# Design review: a minibinder against ribosomal RNA large subunit methyltransferase H

## The starting design and how it sat

The starting design was a helical minibinder of 74 residues, set against bacterial ribosomal RNA large subunit methyltransferase H. All structures and outcomes here are predictions, with no binding measurements behind them.

Target sequence: MKITILAVGRLKEPHWRAAQREYLERLEHFAKLELRELEEDAQFLAQLPAGAKLVLLDEKAPSIDSEAWAAQVIGEAEMRFGAKGLVFAIGGADGLPEALRALAWKSISFGRATLPHRLARIVLLEQIYRAFTILRGLPYHRGG

Starting binder sequence: GKEEREKFLAFLKFIRKHIQAKGVYIGPALRVLAKAAEEHIKEEPKLSEEEKKELLELLDEIREELEEKIKEQQ

This is the structural model for those sequences.
Amino acid sequence: MKITILAVGRLKEPHWRAAQREYLERLEHFAKLELRELEEDAQFLAQLPAGAKLVLLDEKAPSIDSEAWAAQVIGEAEMRFGAKGLVFAIGGADGLPEALRALAWKSISFGRATLPHRLARIVLLEQIYRAFTILRGLPYHRGG
Amino acid sequence: GKEEREKFLAFLKFIRKHIQAKGVYIGPALRVLAKAAEEHIKEEPKLSEEEKKELLELLDEIREELEEKIKEQQ
């Protein structure tokens, strides 16, 4: 399955980039994953992969647990969308463009706490990785 | 130097600030950030050995707090 992550803003500091890279390396064993850093929110629409299902990371959306991430997001996509894949959109400090909400297959939050955008990106990667470990029956979900 | 020390100190305080955030995924994400911080502190040529020691001791304290939080979520 192909997974694209569109995130506004560049991780400039080496330790932030290293944390992101560690997750990308873990995830390459499960999916064809690409992360694209956008300069501004207006670029989201132009960067959406054709036919991929859009998941928005939206603070106002409901949160779901790791089992639901595994079954209802990653697992459902593998069964139904295969080669078309998923695209995750993470807005910058100013949020996501309203036009993008109309295209979303799902909108999800990480709970009520507002996370700084850089941490939210790392948390997204952790949640995707955890979902794959659940689907593959690997011992990670509780040892986090 | 002072600039590098302040950058790393701010990053470690950022990690500590978020330890109590809700979500089973927060702890593991912060653990990865702490690992990245440790590696870059140790390798930073512009930090003195004294500055490295200060930052790594703070990081050790933060890791203890972090591991306690992760255990509580089980």

The binder's first two helices formed the interface. On helix 1, F11 lay against target H15 and W16, F14 against target W16, P116 and L119, and H18 against target P116 and L119.

On helix 2, Y25 hydrogen-bonded to the backbone of target F110, while I26, P28 and A29 met target L115, E126 and V123, respectively. Binder V32 and L33 covered target W16, A19, E22 and Y23, and K35 formed a salt bridge with target E22. Farther along, binder A36 and H40 both reached target H15.

## The middle of helix 2

Step 1 made R31V/V32L, and predicted affinity decreased sharply. Binder R31 had no stable partner, whereas V32 had fitted against target A19, E22 and Y23. The variant could not be placed reliably. Leucine may have been too long for that site, but the loss of a charged arginine could also have mattered. The starting design was retained.

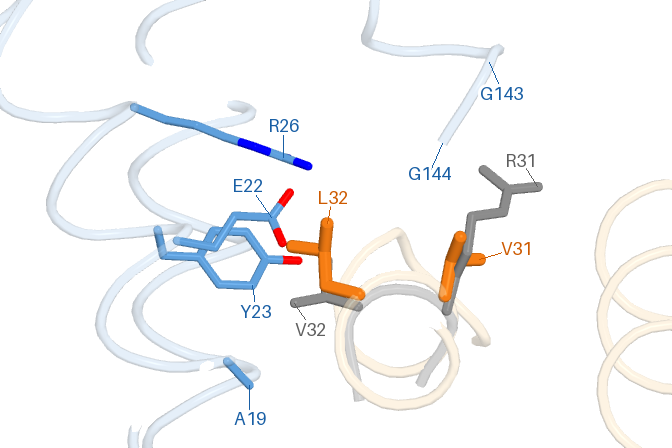
R31V/V32L overlaid on the earlier pose, with old side chains gray, new ones orange and target residues, including A19, E22, Y23 and R26, blue. In every panel, a dashed line is a polar contact in that particular model; a bond that most other predictions lack is treated as absent in the text.

Step 2, V32A/I70Q, also caused a large decrease in predicted affinity and was dropped. Binder A32 still reached target Y23 but no longer A19 or E22. On helix 3, Q70 only grazed the target's C-terminus, where I70 had made no lasting contact, and binder L30 gained target L119. Thinner packing at position 32 was a plausible cause, though the changes were not separated.

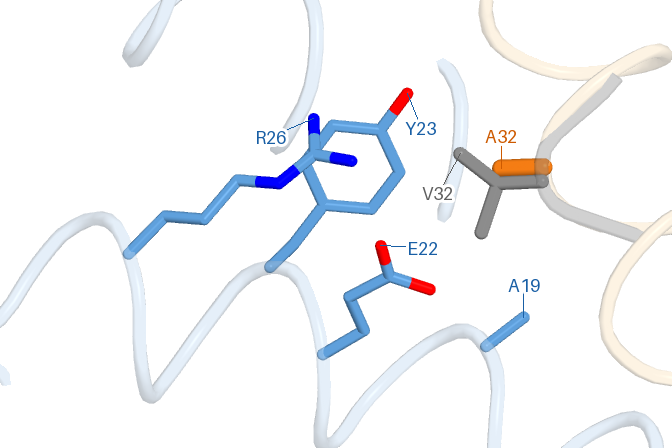
V32A beside target A19, E22, Y23 and R26.

## The loop between helices 1 and 2

Step 3 introduced A21F, and predicted affinity increased. The alanine had made no persistent contact, but the phenylalanine reached target A113 and L115, probably burying more nonpolar surface. Nearby, binder V24 gained target F110 and Q127, and binder Y25 traded its packing against Q127 for a hydrogen bond from its own backbone. A21F was carried forward.

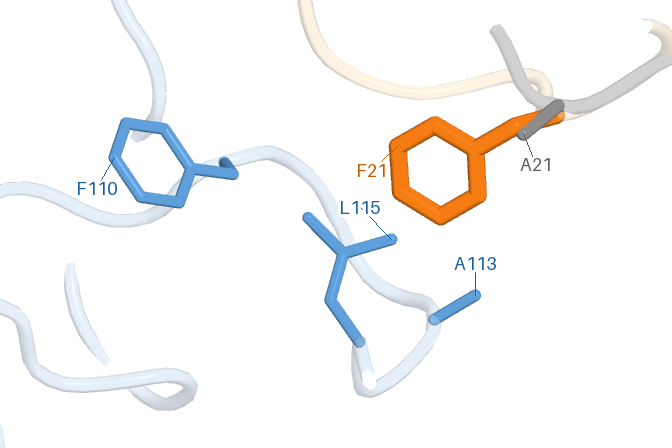
A21F beside target F110, A113 and L115.

## Around target W16

With L33R/Q74E in step 4, predicted affinity decreased steeply, and the pair was discarded. Binder L33 had rested on target W16 and A19, while the terminal Q74 only brushed target R142 and G144. No dependable pose emerged afterward. Placing a charge in a nonpolar contact seemed the likelier problem, although the glutamate could not be excluded.

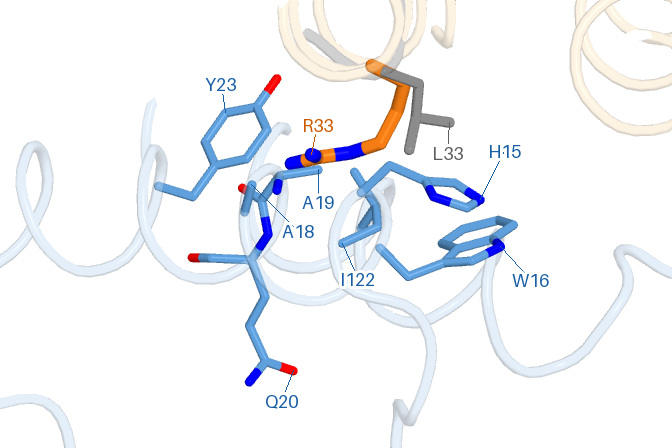
L33R overlaid on the earlier pose, near target W16, A19, Y23 and I122.

Step 5 made F11I alone and brought a large decrease in predicted affinity. Binder F11 had touched both H15 and W16 on the target; isoleucine kept only H15. The V24 contacts and Y25 hydrogen bond gained in step 3 disappeared, while binder Y25, I26 and L33 picked up other packing. The shorter, branched side chain apparently could not replace a ring against the tryptophan, so F11 stayed.

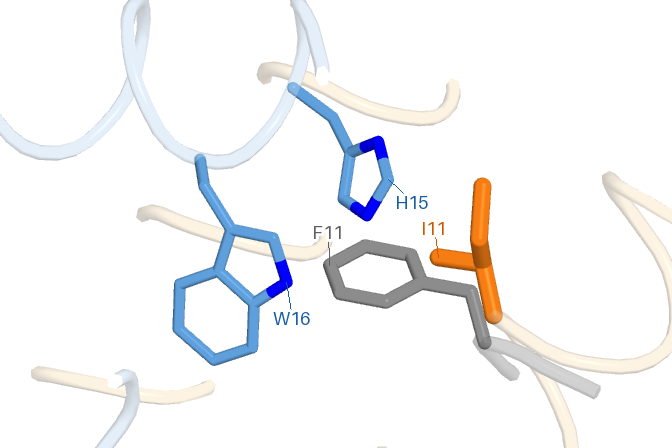
F11I beside target H15 and W16.

## The start of helix 2 and the flanking contacts

Step 6 combined Y25R/L33S, which greatly decreased predicted affinity and was not kept. Binder Y25 had lain against target R130, its backbone bonded to target Q127, and L33 had covered target W16 and A19. The new binding mode was uncertain. Arginine might have been repelled by R130, and serine offered little nonpolar surface in place of leucine.

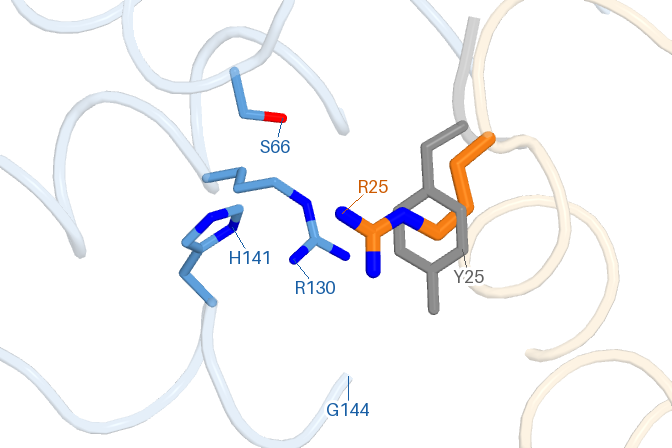
Y25R with target S66, R130, H141 and G144.

Predicted affinity decreased sharply again in step 7, with H18E/Y25K. Binder H18 had contacted target P116 and L119, and Y25 had engaged target Q127 and R130; the variant had no trustworthy placement. Glutamate beside a nonpolar patch and lysine near an arginine were both possible liabilities. Neither was adopted.

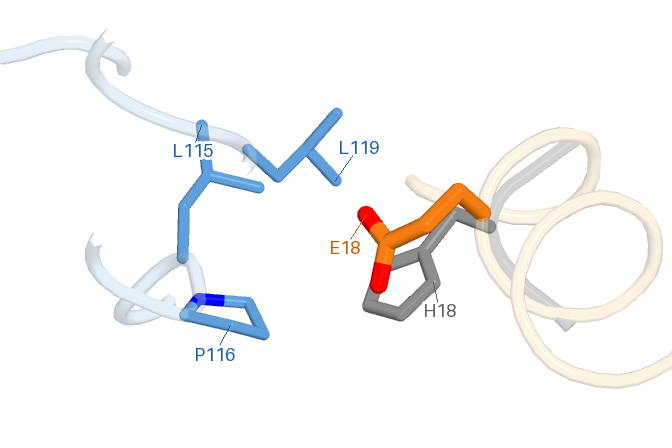
H18E overlaid on the earlier pose, near target L115, P116 and L119.

Step 8, F11M/V24K, gave a large decrease in predicted affinity. Like isoleucine before it, methionine held target H15 but lost W16. Binder V24 had touched target F110 and Q127 and shared a backbone hydrogen bond with F110, whereas K24 merely skimmed target H141. Binder I26 and L33 also lost target V123 and A19, respectively. Either change could have been responsible, and both were dropped.

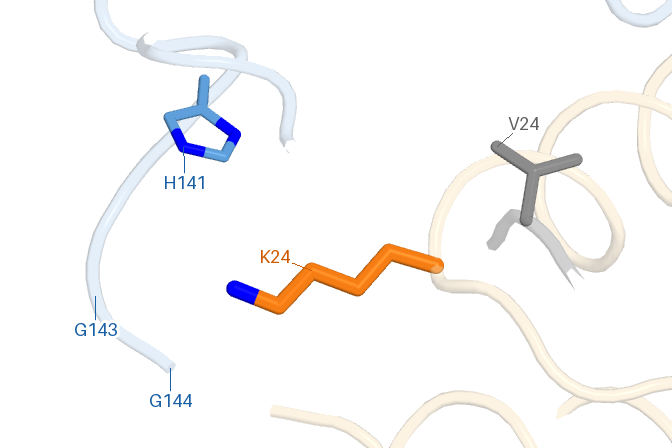
V24K near target H141, G143 and G144, with the old binder overlaid on the new pose.

In step 9, F21A/H40F decreased predicted affinity by a wide margin. It removed the binder ring that had covered target A113 and L115 and replaced the histidine lying against target P14 and H15. No reliable pose was found. The variant amounted to the starting design plus H40F, which suggested that phenylalanine at position 40 carried a cost of its own. The best design so far still held only A21F.

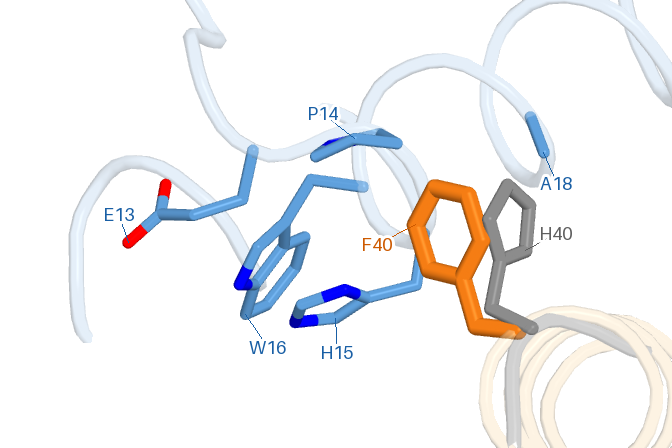
H40F overlaid on the earlier pose, near target E13, P14, H15, W16 and A18.

## Along target F110 to L119

Step 10 made H18S/A37G, and predicted affinity increased. Binder S18 gave up the histidine's packing against target P116 and L119, keeping only a faint contact with L119. Binder position 37 grazed target H15 both before and after. Meanwhile, binder F21 spread onto P116 and L119, so the smaller serine may have made room for its ring, although the glycine's share was unknown.

Binder A36 also gained target A19. The binder's K35 salt bridge was lost, as were the V24 packing and Y25 hydrogen bond to target Q127, suggesting that these were dispensable. Both changes were carried forward.

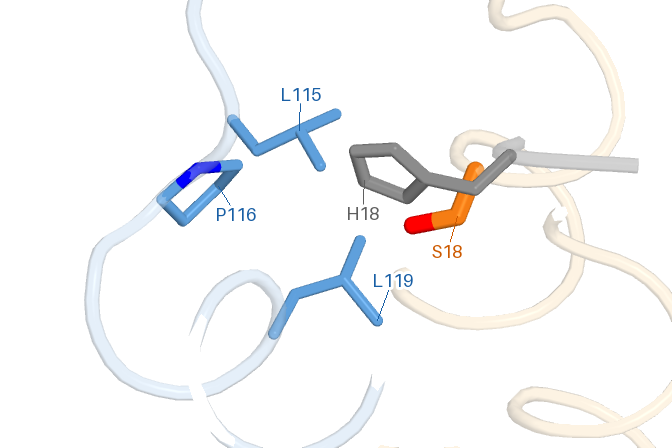
H18S beside target L115, P116 and L119.

G23S/L30E followed in step 11, with a steep decrease in predicted affinity. Binder G23 had only brushed target F110 and G111, and L30 had lightly touched target L119. Those slight contacts did not explain why the variant lacked a reliable pose. The loop may have needed glycine's backbone freedom, or glutamate may have sat too near nonpolar surface. The pair was set aside.

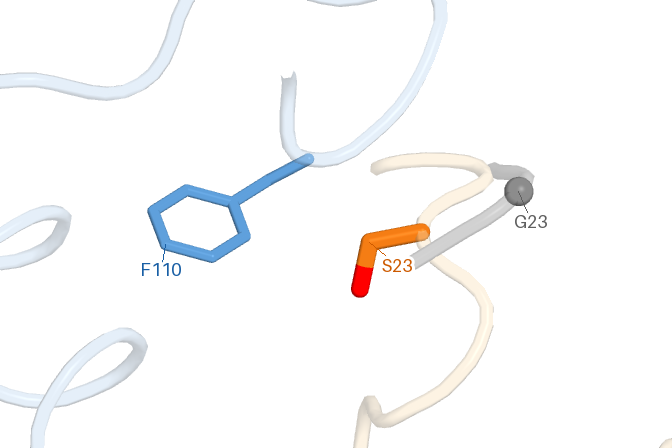
G23S beside target F110.

## The edges at target E126 and H15

Step 12, F8L/P28E, increased predicted affinity and became the best design so far. Binder L8 kept the phenylalanine's contact with target H15. Binder E28 lay against target E126 as proline had, but now brought like charges together, so the local contacts did not explain the gain.

Elsewhere, binder Y25 left target R130, regained target F110 and V123, and again bonded to the F110 backbone, while binder I26 lost target L119. Removing proline may have let helix 2 settle differently, but neither change was tested alone.

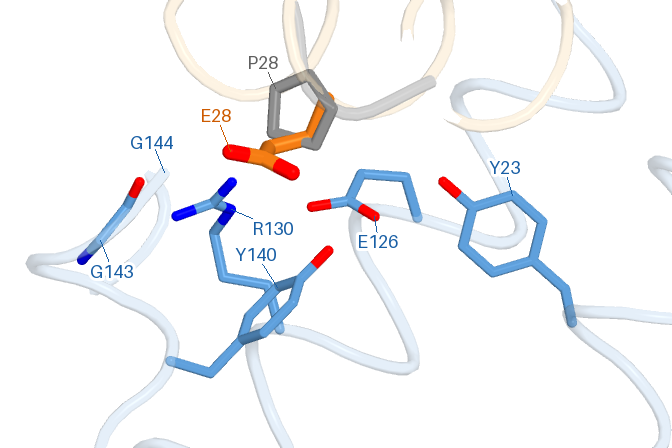
P28E among target Y23, E126, R130 and Y140.

Step 13 made H40Y, and predicted affinity decreased. By then, binder H40 had a hydrogen bond to target H15 as well as packing against P14 and H15. Tyrosine preserved the packing without the bond, and binder A36 lost its contact with H15. Histidine's smaller ring and the placement of its nitrogens probably suited this edge better, and it was retained.

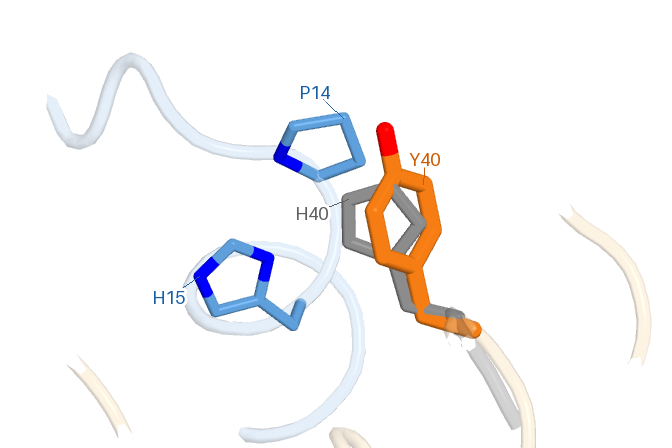
H40Y beside target P14 and H15.

In step 14, H40F/E49P likewise decreased predicted affinity and was not kept. Binder F40 stayed against target P14 and H15 but could not make the hydrogen bond, and binder A36 again lost H15. The close approach of binder E28's charge to target E126 also disappeared. Position 49 on helix 3 had no regular target contact in either form. The resemblance to H40Y pointed to position 40, though proline might have disturbed its helix.

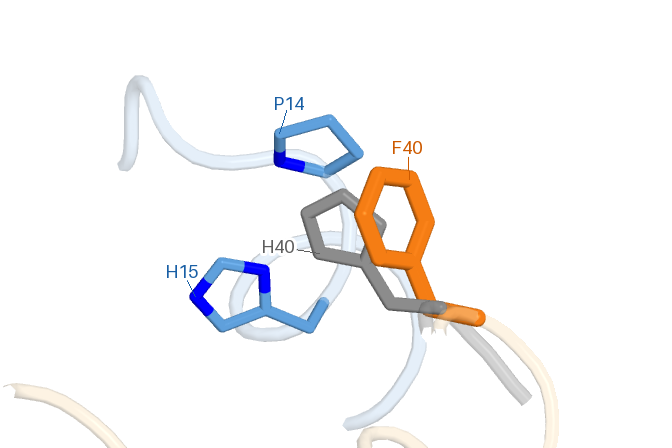
H40F beside target P14 and H15.

## The contact face of helix 2

Step 15 paired Y25F/L33N, and predicted affinity decreased greatly. Binder Y25 had bonded to the target F110 backbone and touched F110, V123 and Q127, while binder L33 had met target W16, A19 and I122. The variant could not be positioned with confidence. Losing the tyrosine hydroxyl, putting a polar amide in a nonpolar site, or both could have accounted for this. The changes were discarded.

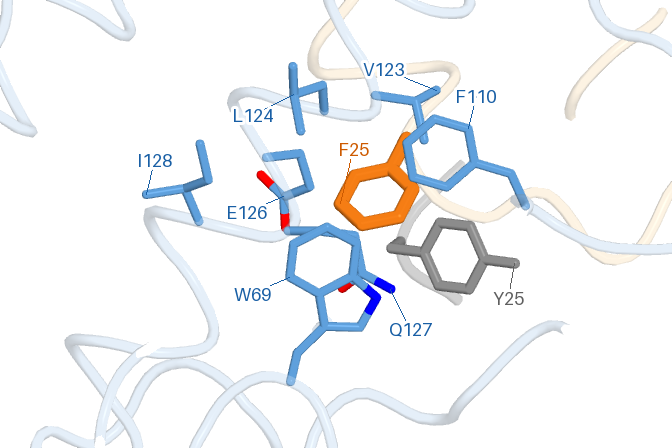
Y25F overlaid on the earlier pose, near target F110, V123, E126 and Q127.

A36D, in step 16, produced a large decrease in predicted affinity. Binder A36 had fitted against target H15, A18 and A19. Aspartate still touched H15 and A18 and bonded to the A19 backbone, but its charge came close to target E22. Binder L8 lost target H15 and binder F21 lost target P116 and L119, although binder V24 recovered target F110 and Q127. Repulsion and added bulk probably outweighed the new contacts, and alanine stayed.

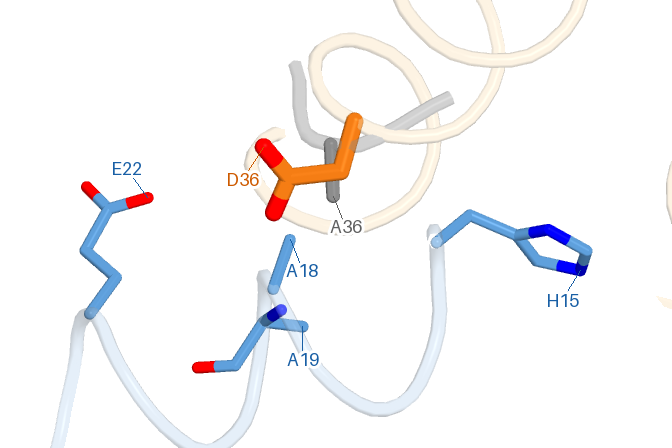
A36D beside target H15, A18, A19 and E22.

## The interface as a whole

The best design overall came from step 12 and carried F8L/H18S/A21F/P28E/A37G. Its interface was modelled with confidence, and its predicted affinity was far above that of the start.

Final binder sequence: GKEEREKLLAFLKFIRKSIQFKGVYIGEALRVLAKAGEEHIKEEPKLSEEEKKELLELLDEIREELEEKIKEQQ

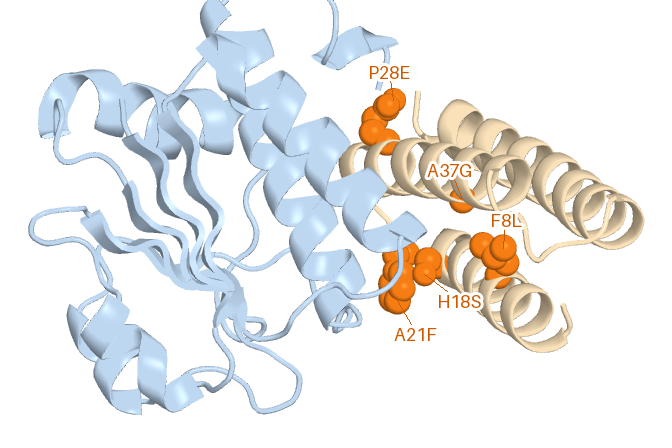
The final complex, with the target pale blue, the binder pale orange and the side chains changed by F8L/H18S/A21F/P28E/A37G as orange spheres.

The predictions favored broad nonpolar coverage of target W16, A19, L115, P116, L119, I122 and V123. Single changes gave the clearest guidance for the binder: phenylalanine at 11 to reach target W16, phenylalanine at 21 to cover the loop around target L115, small uncharged alanine at 36, and histidine at 40 to hydrogen-bond with target H15.

Paired changes gave weaker support for binder V32 and L33 as closely fitted hydrophobic residues, Y25 against target F110, and a small residue at 18 beside F21. Binder F14, I26 and A29 contributed packing but were never varied, and the separate value of L8, E28 and G37 remained unknown.

The predictions disfavored aspartate at binder position 36, near target E22, along with nonaromatic replacements at 11 and larger rings at 40. Every variant with a polar or charged residue at binder position 33, or a positive charge at 24 or 25, also had much lower predicted affinity, though each carried a second change.